# A nanobody against the helical face of a HicA toxin

The binder covered a surface formed by two helical stretches and the nearby C-terminal loop of a type II toxin-antitoxin system HicA family toxin.

Target sequence: MGKHPDKHIRAALAYAERHGWAVVPSGKSAHAFCRLRCLQGHTEHQMSVWSTPRNPENHAKQIIRKVNECLPEQE

Starting nanobody (VHH): QVQLVESGGGSVQAGGSLRLSCAASGSTSNLFGMAWFRQAPGKGREGVAVIVMGIPAYDAVKGRFTISQDNAKNTLYLQMNSLKPEDTAMYYCAAYDKDNVRGYPYRPDAYQYWGQGTQVTVSS

Here is the predicted structure of the unmutated complex.
């Protein structure tokens, strides 16, 4: 899976990975770049990351907010 | 290159409030996250509060401190309420770029840029 073209979304995806979220390939949707899924098994903690969002910076903020809902244990 | 300058520290009695400011200058458009850390005598630096793209992400003191950001002025704030003597420490502003998202943002090794610190002293 290649890098997202938007720098804000790339940073937000890296943020998600560092916080124990999986960046997985999109399924059958042509509009999704990938999906984010929490590794704690919480089904409500997932979202689609769009290839060409209307506002990439706001979409990156969406990613950060969703990840913040399920941060892993700080050790 | 980013420069960070803290201000607003001082002495206050327990139960009081302080507001810390951190002015960021230089190449600030690429910043991704900012944070406040503190270091008490004889201890390591610990994360206090983190903000990522304007969204608060970490709060070590369970709602007594509020991190916020003024995008127009490149300024980070820490509103410190209900201060306790154990909050006595040197407080540091820190930041990192979108190209350097690494580690957990409450850990010092995630940060590229640091201010010189501002002292907060809380007396009983």

Numbering is sequential along each chain, not by antibody convention. On the target, A11, Y15 and I64 formed a largely nonpolar patch, bordered by K7, R18, H19, K61 and R65. Every structure and every effect on binding described here came from computation, not experiment. Each variant was built on and compared with the reference, the best design up to that point.

## CDR3 and CDR2 against the helices

The binder was first modified through Y96E, at a CDR3 tyrosine that grazed target Y15. Predicted affinity fell. The glutamate made no lasting contact, and binder V101 lost its packing on Y15, although binder D59 and K62 reached target Q74 and E75. The ring may have helped support CDR3 over Y15.

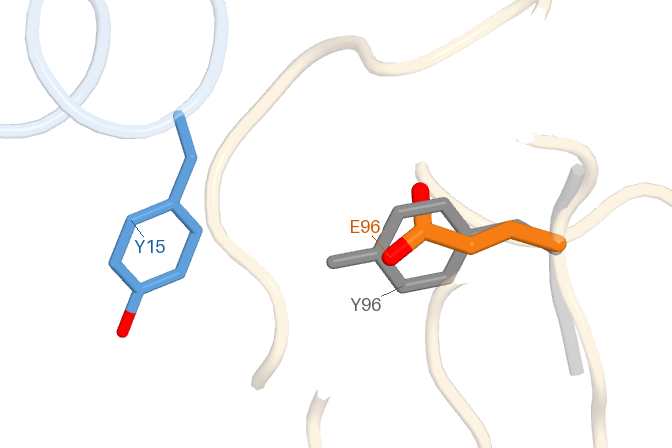
Y96E near target Y15, with the old side chain gray, the new one orange and target residues blue, as in all close-ups. In every panel, a dashed line is a polar contact in that particular model; a bond that most other predictions lack is treated as absent in the text.

CDR2 was changed by I55V and P56F together. I55 had packed against target K61, I64 and R65, and the backbone of P56 had hydrogen-bonded to target N68. What followed was a severe impairment of predicted binding. The complex could not be modelled confidently, and neither substitution could be blamed individually.

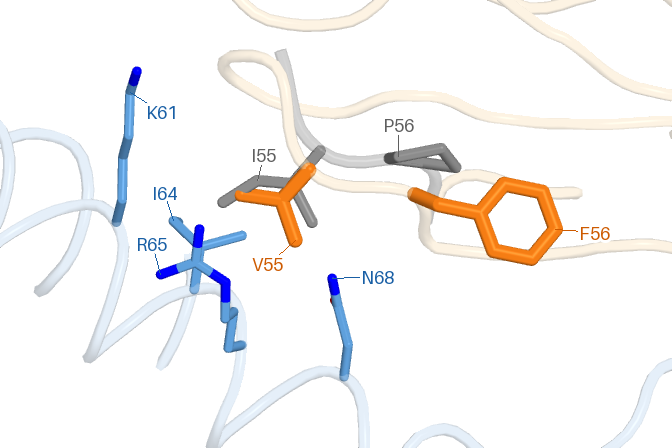
I55V and P56F beside target K61, I64, R65 and N68.

R107Y replaced a CDR3 arginine with no persistent target contact. The prediction flagged it as probably neutral for affinity. The tyrosine also failed to engage, so the reference stayed.

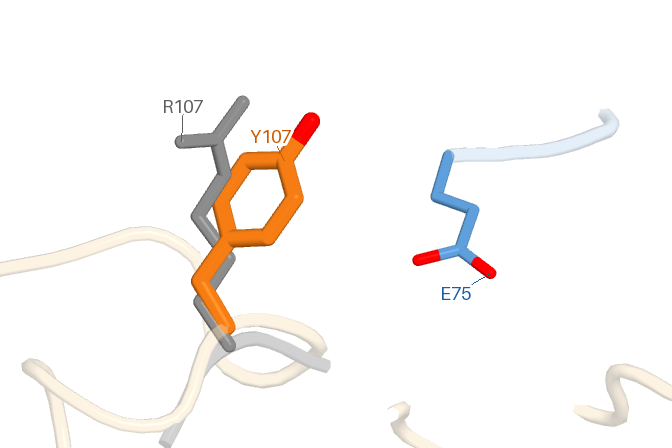
R107Y near target E75.

I55V was next paired with K98F, at a CDR3 lysine lying against target K7, H8 and A11. Predicted recognition was poorer than in the reference. Valine retained the isoleucine's partners, but phenylalanine lost K7, and binder F32 lost target A12. A smaller side chain at 55 or a rigid ring at 98 could each have loosened the fit.

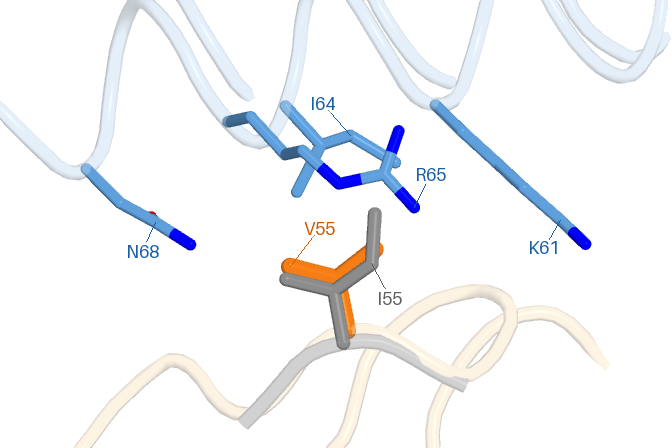
I55V beside target K61, I64, R65 and N68.

I55Q put a polar amide where isoleucine met target K61, I64 and R65. The variant behaved as a badly compromised binder in the calculation, with no reliable docking arrangement. Lysine and arginine have long hydrocarbon stems, and together with I64 these probably made a greasy seat ill suited to glutamine.

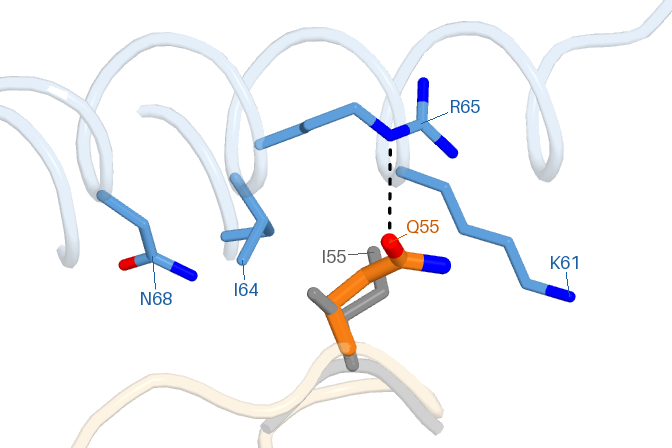
I55Q beside target K61, I64, R65 and N68.

A57P, at a CDR2 alanine that brushed target Y15, N68 and L71, gave a large loss in computed affinity. No convincing complex emerged. Proline restricts the backbone and removes its amide hydrogen, either of which might have distorted the loop.

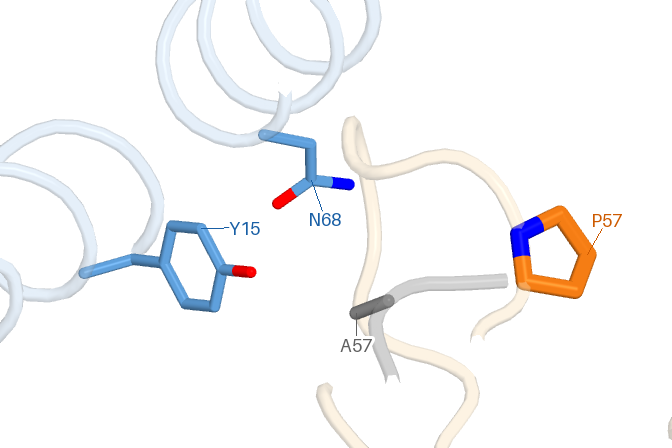
A57P laid onto the earlier design's pose, near target Y15 and N68.

## The rim and the aromatic side chains

The next modification combined P56L, at the backbone link to target N68, with Y104R, at a CDR3 tyrosine that skimmed target R18 and H19. Predicted affinity rose. L56 kept the hydrogen bond, which needed no particular side chain, while R104 lightly touched target R18, P72 and E73. Arginine might have suited the acidic tail, but these sparse contacts did not explain the gain or assign it to either substitution. Both were carried forward in the new reference.

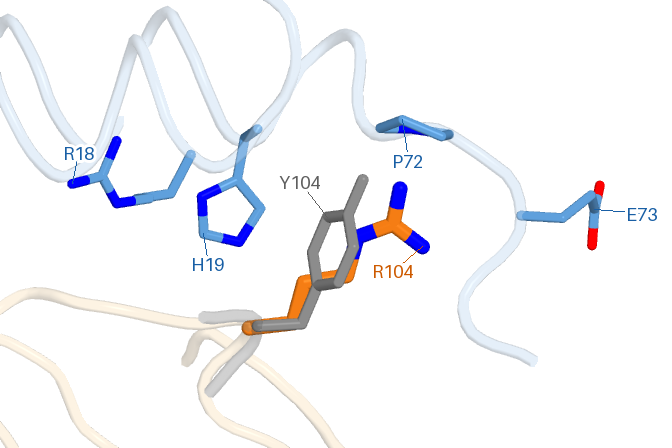
Y104R among target R18, H19, P72 and E73.

F32Y added a hydroxyl to the CDR1 ring resting on target A11, Y15 and I64. The computed consequence was a sharp impairment of binding, and the binder's placement became uncertain. The nonpolar patch probably offered the hydroxyl neither room nor a partner.

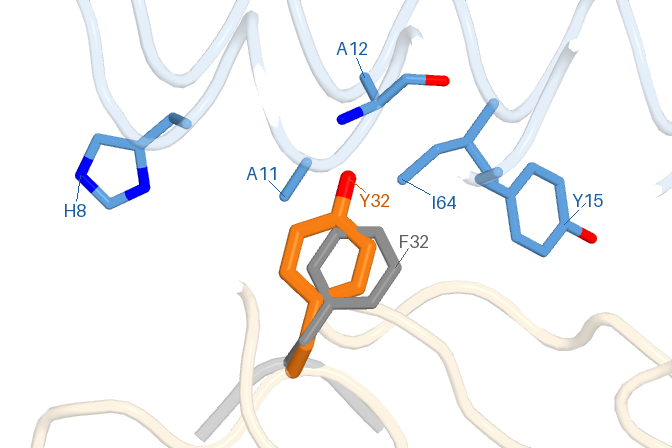
F32Y among target H8, A11, A12, Y15 and I64.

R102Y, at a CDR3 arginine in glancing contact with target R18, was flagged for a predicted loss of affinity. Yet Y102 made a backbone hydrogen bond to R18, and binder Y106 bonded to the backbone of target E75. The new contacts did not account for the decline.

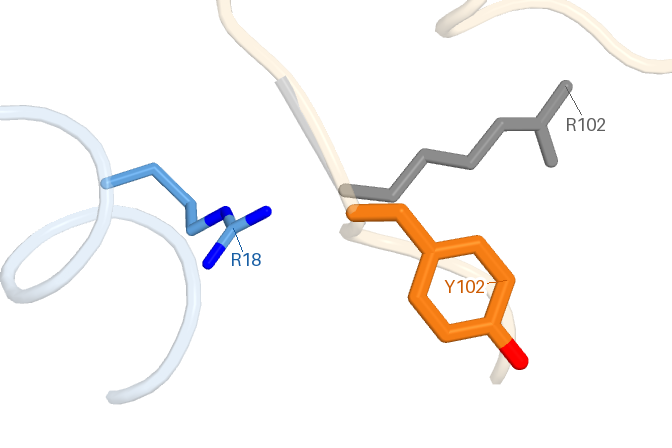
R102Y beside target R18.

Y58D removed a CDR2 ring that leaned on target Q74. Modelled recognition was weaker than the reference's. Aspartate only grazed target L71, and was presumably too short to replace the ring's packing.

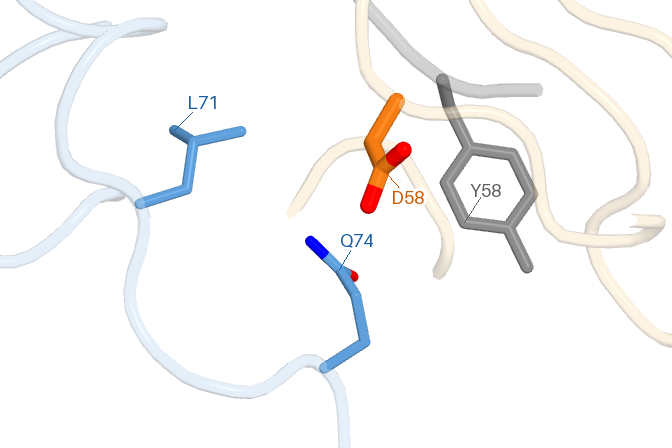
Y58D near target L71 and Q74.

## CDR1 and CDR2 across the helical face

I55A shortened the side chain lying on target K61, I64 and R65, and came with R107T, at the arginine without a steady partner. The variant was predicted to be a much poorer binder and had no dependable pose. Given the earlier results at both positions, lost packing at 55 was the likelier cause, though it was not isolated.

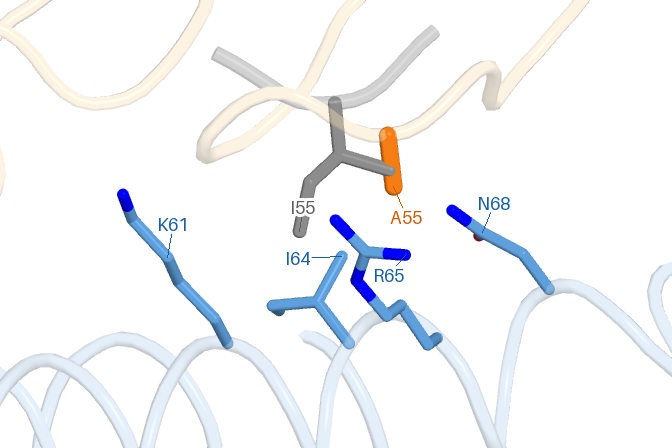
I55A beside target K61, I64, R65 and N68.

N30G, at a CDR1 asparagine just touching target K7, produced a loss in computed affinity. Glycine made no stable contact, and binder K73 now lay near target K61. A looser loop and repulsion between those lysines may both have contributed.

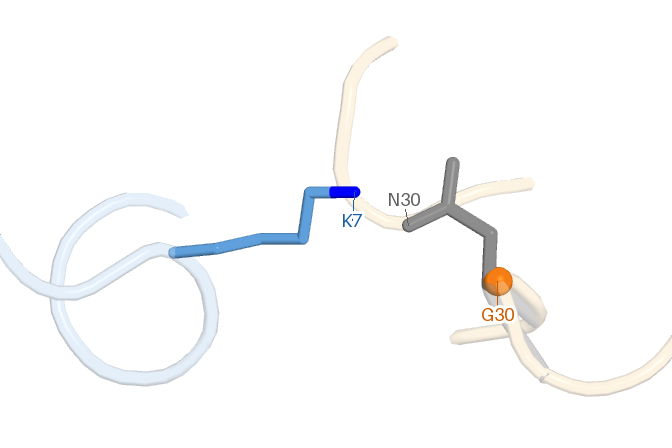
N30G near target K7.

Through V52L, the binder gained a carbon in a CDR2 side chain packed against target Y15 and I64. Predicted affinity fell steeply. Leucine touched the same residues, so the contacts alone gave no explanation; its greater length and different branching may have crowded a snug site.

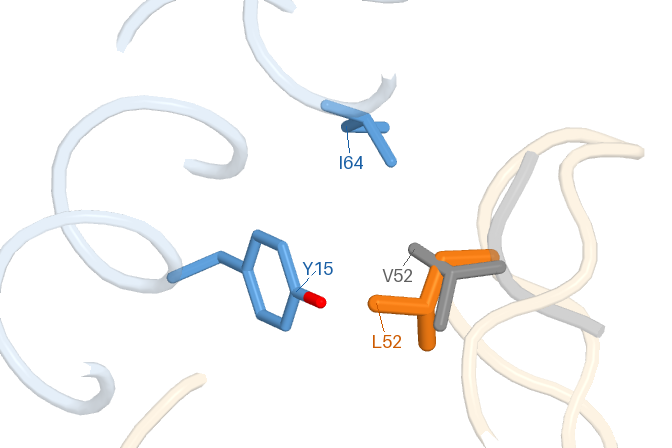
V52L against target Y15 and I64.

The binder was then changed by I55G, removing the side chain on target K61, I64 and R65, and Y106L, at a CDR3 tyrosine packed on target Q74. Predicted binding was greatly impaired, and no pose could be trusted. This fitted a need for nonpolar bulk at 55, although Y106L could have shared responsibility.

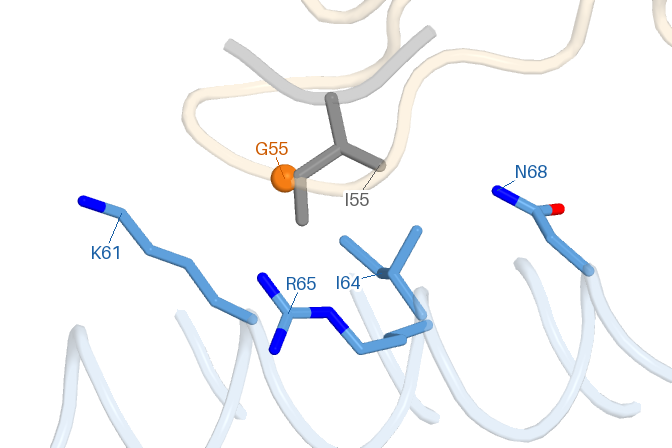
I55G beside target K61, I64, R65 and N68.

## The edges of the site

K98L replaced the lysine alongside target K7, H8 and A11. The calculation flagged a gain in affinity. Leucine packed only on K7, which now also hydrogen-bonded to binder N30. Removing a positive charge beside K7 plausibly helped. K98F had removed it too, but with a different shape and alongside I55V. K98L joined the reference.

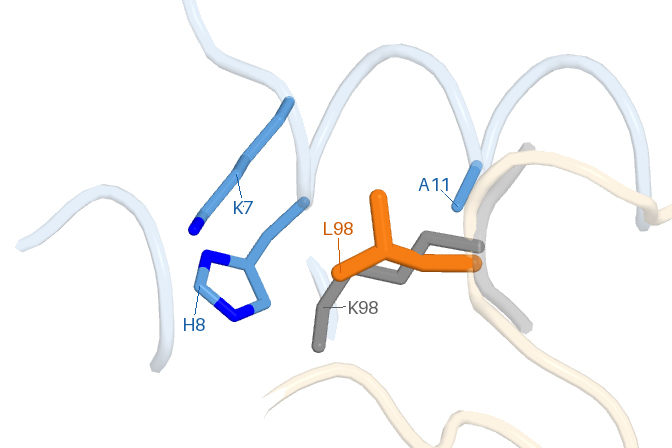
K98L beside target K7, H8 and A11.

D59N neutralized a CDR2 aspartate that had no consistent target partner. Predicted recognition roughly equalled the reference's. Asparagine merely brushed target Q74, suggesting that this charge mattered little, and the substitution was not kept.

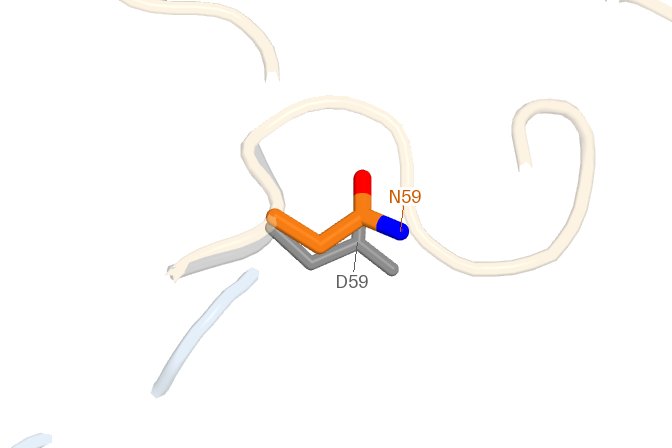
D59N, with no target residue close enough to be drawn.

P105R replaced a CDR3 proline that rested on target H19. The variant behaved as an improved binder in the model. Arginine packed against target Y15, H19 and L71 and made a backbone hydrogen bond to H19. Its long side chain and freer backbone probably let it cover surface beyond proline's reach. This became the reference.

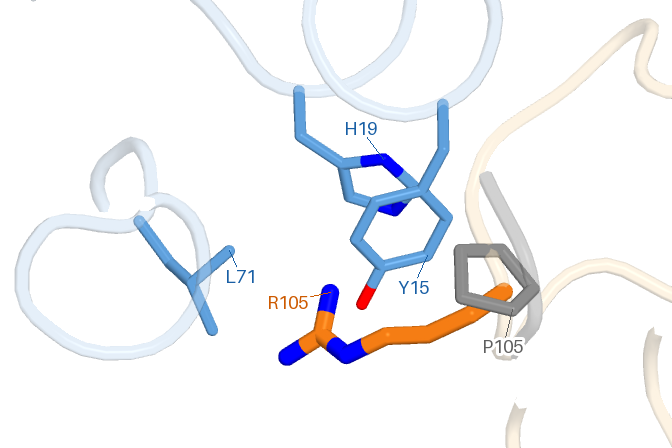
P105R against target Y15, H19 and L71.

A57S altered the alanine near target Y15 and N68, together with R104L, at an arginine that by then packed on target H19 and hydrogen-bonded to the backbone of target R18. Computed affinity was essentially unchanged. Serine bonded to N68, while leucine kept H19 but lost the R18 bond. The effects may have cancelled, or both may have been small. Neither substitution was retained.

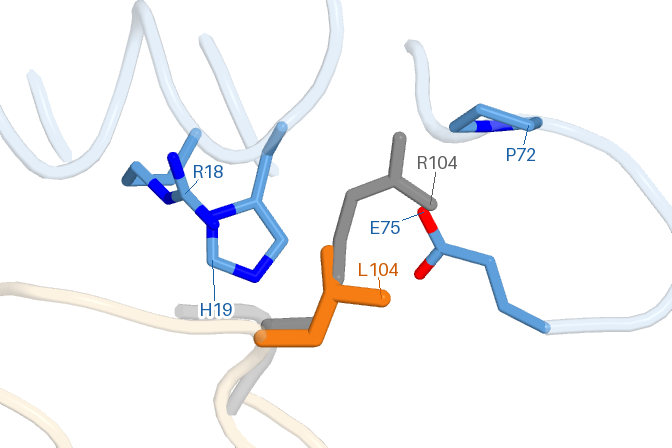
R104L among target R18, H19, P72 and E75.

## The assembled interface

The best design carried P56L, K98L, Y104R and P105R. It was predicted to bind far better than the starting nanobody, with a confidently modelled interface.

Final sequence: QVQLVESGGGSVQAGGSLRLSCAASGSTSNLFGMAWFRQAPGKGREGVAVIVMGILAYDAVKGRFTISQDNAKNTLYLQMNSLKPEDTAMYYCAAYDLDNVRGRRYRPDAYQYWGQGTQVTVSS

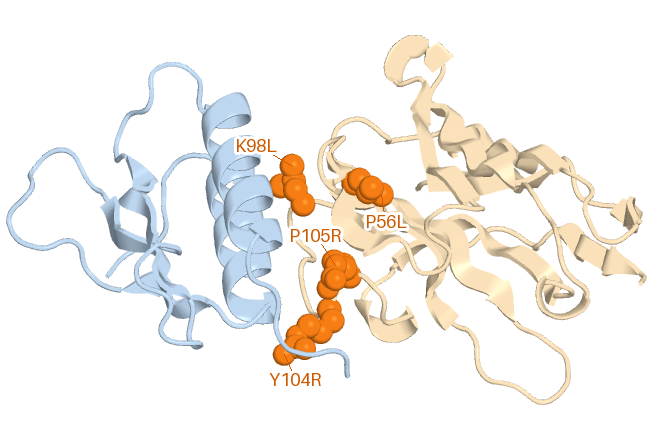
The whole final complex, with the target pale blue, the binder pale orange and side chains that differ from the start as orange spheres.

The predictions favored a closely fitted nonpolar core: binder F32 and V52 on target Y15 and I64, and I55 against I64 and the stems of K61 and R65. Binder M53, spanning both helices, and V101, on target A11, A14 and Y15, completed it, though neither was varied.

At the edges, they favored leucine at 98 and asparagine at 30 beside target K7, and a long arginine at 105 across target Y15, H19 and L71. Binder R102 and R104 hydrogen-bonded to target R18, though the individual value of R104, like that of L56, remained unresolved. Tyrosine was preferred to an acidic residue at binder positions 58 and 96, while 59 and 107 each tolerated a replacement.

The changes to avoid, on these predictions, were a hydroxyl on the ring at 32, extra length at 52, a polar or probably any smaller side chain at 55, proline at 57 and glycine at 30.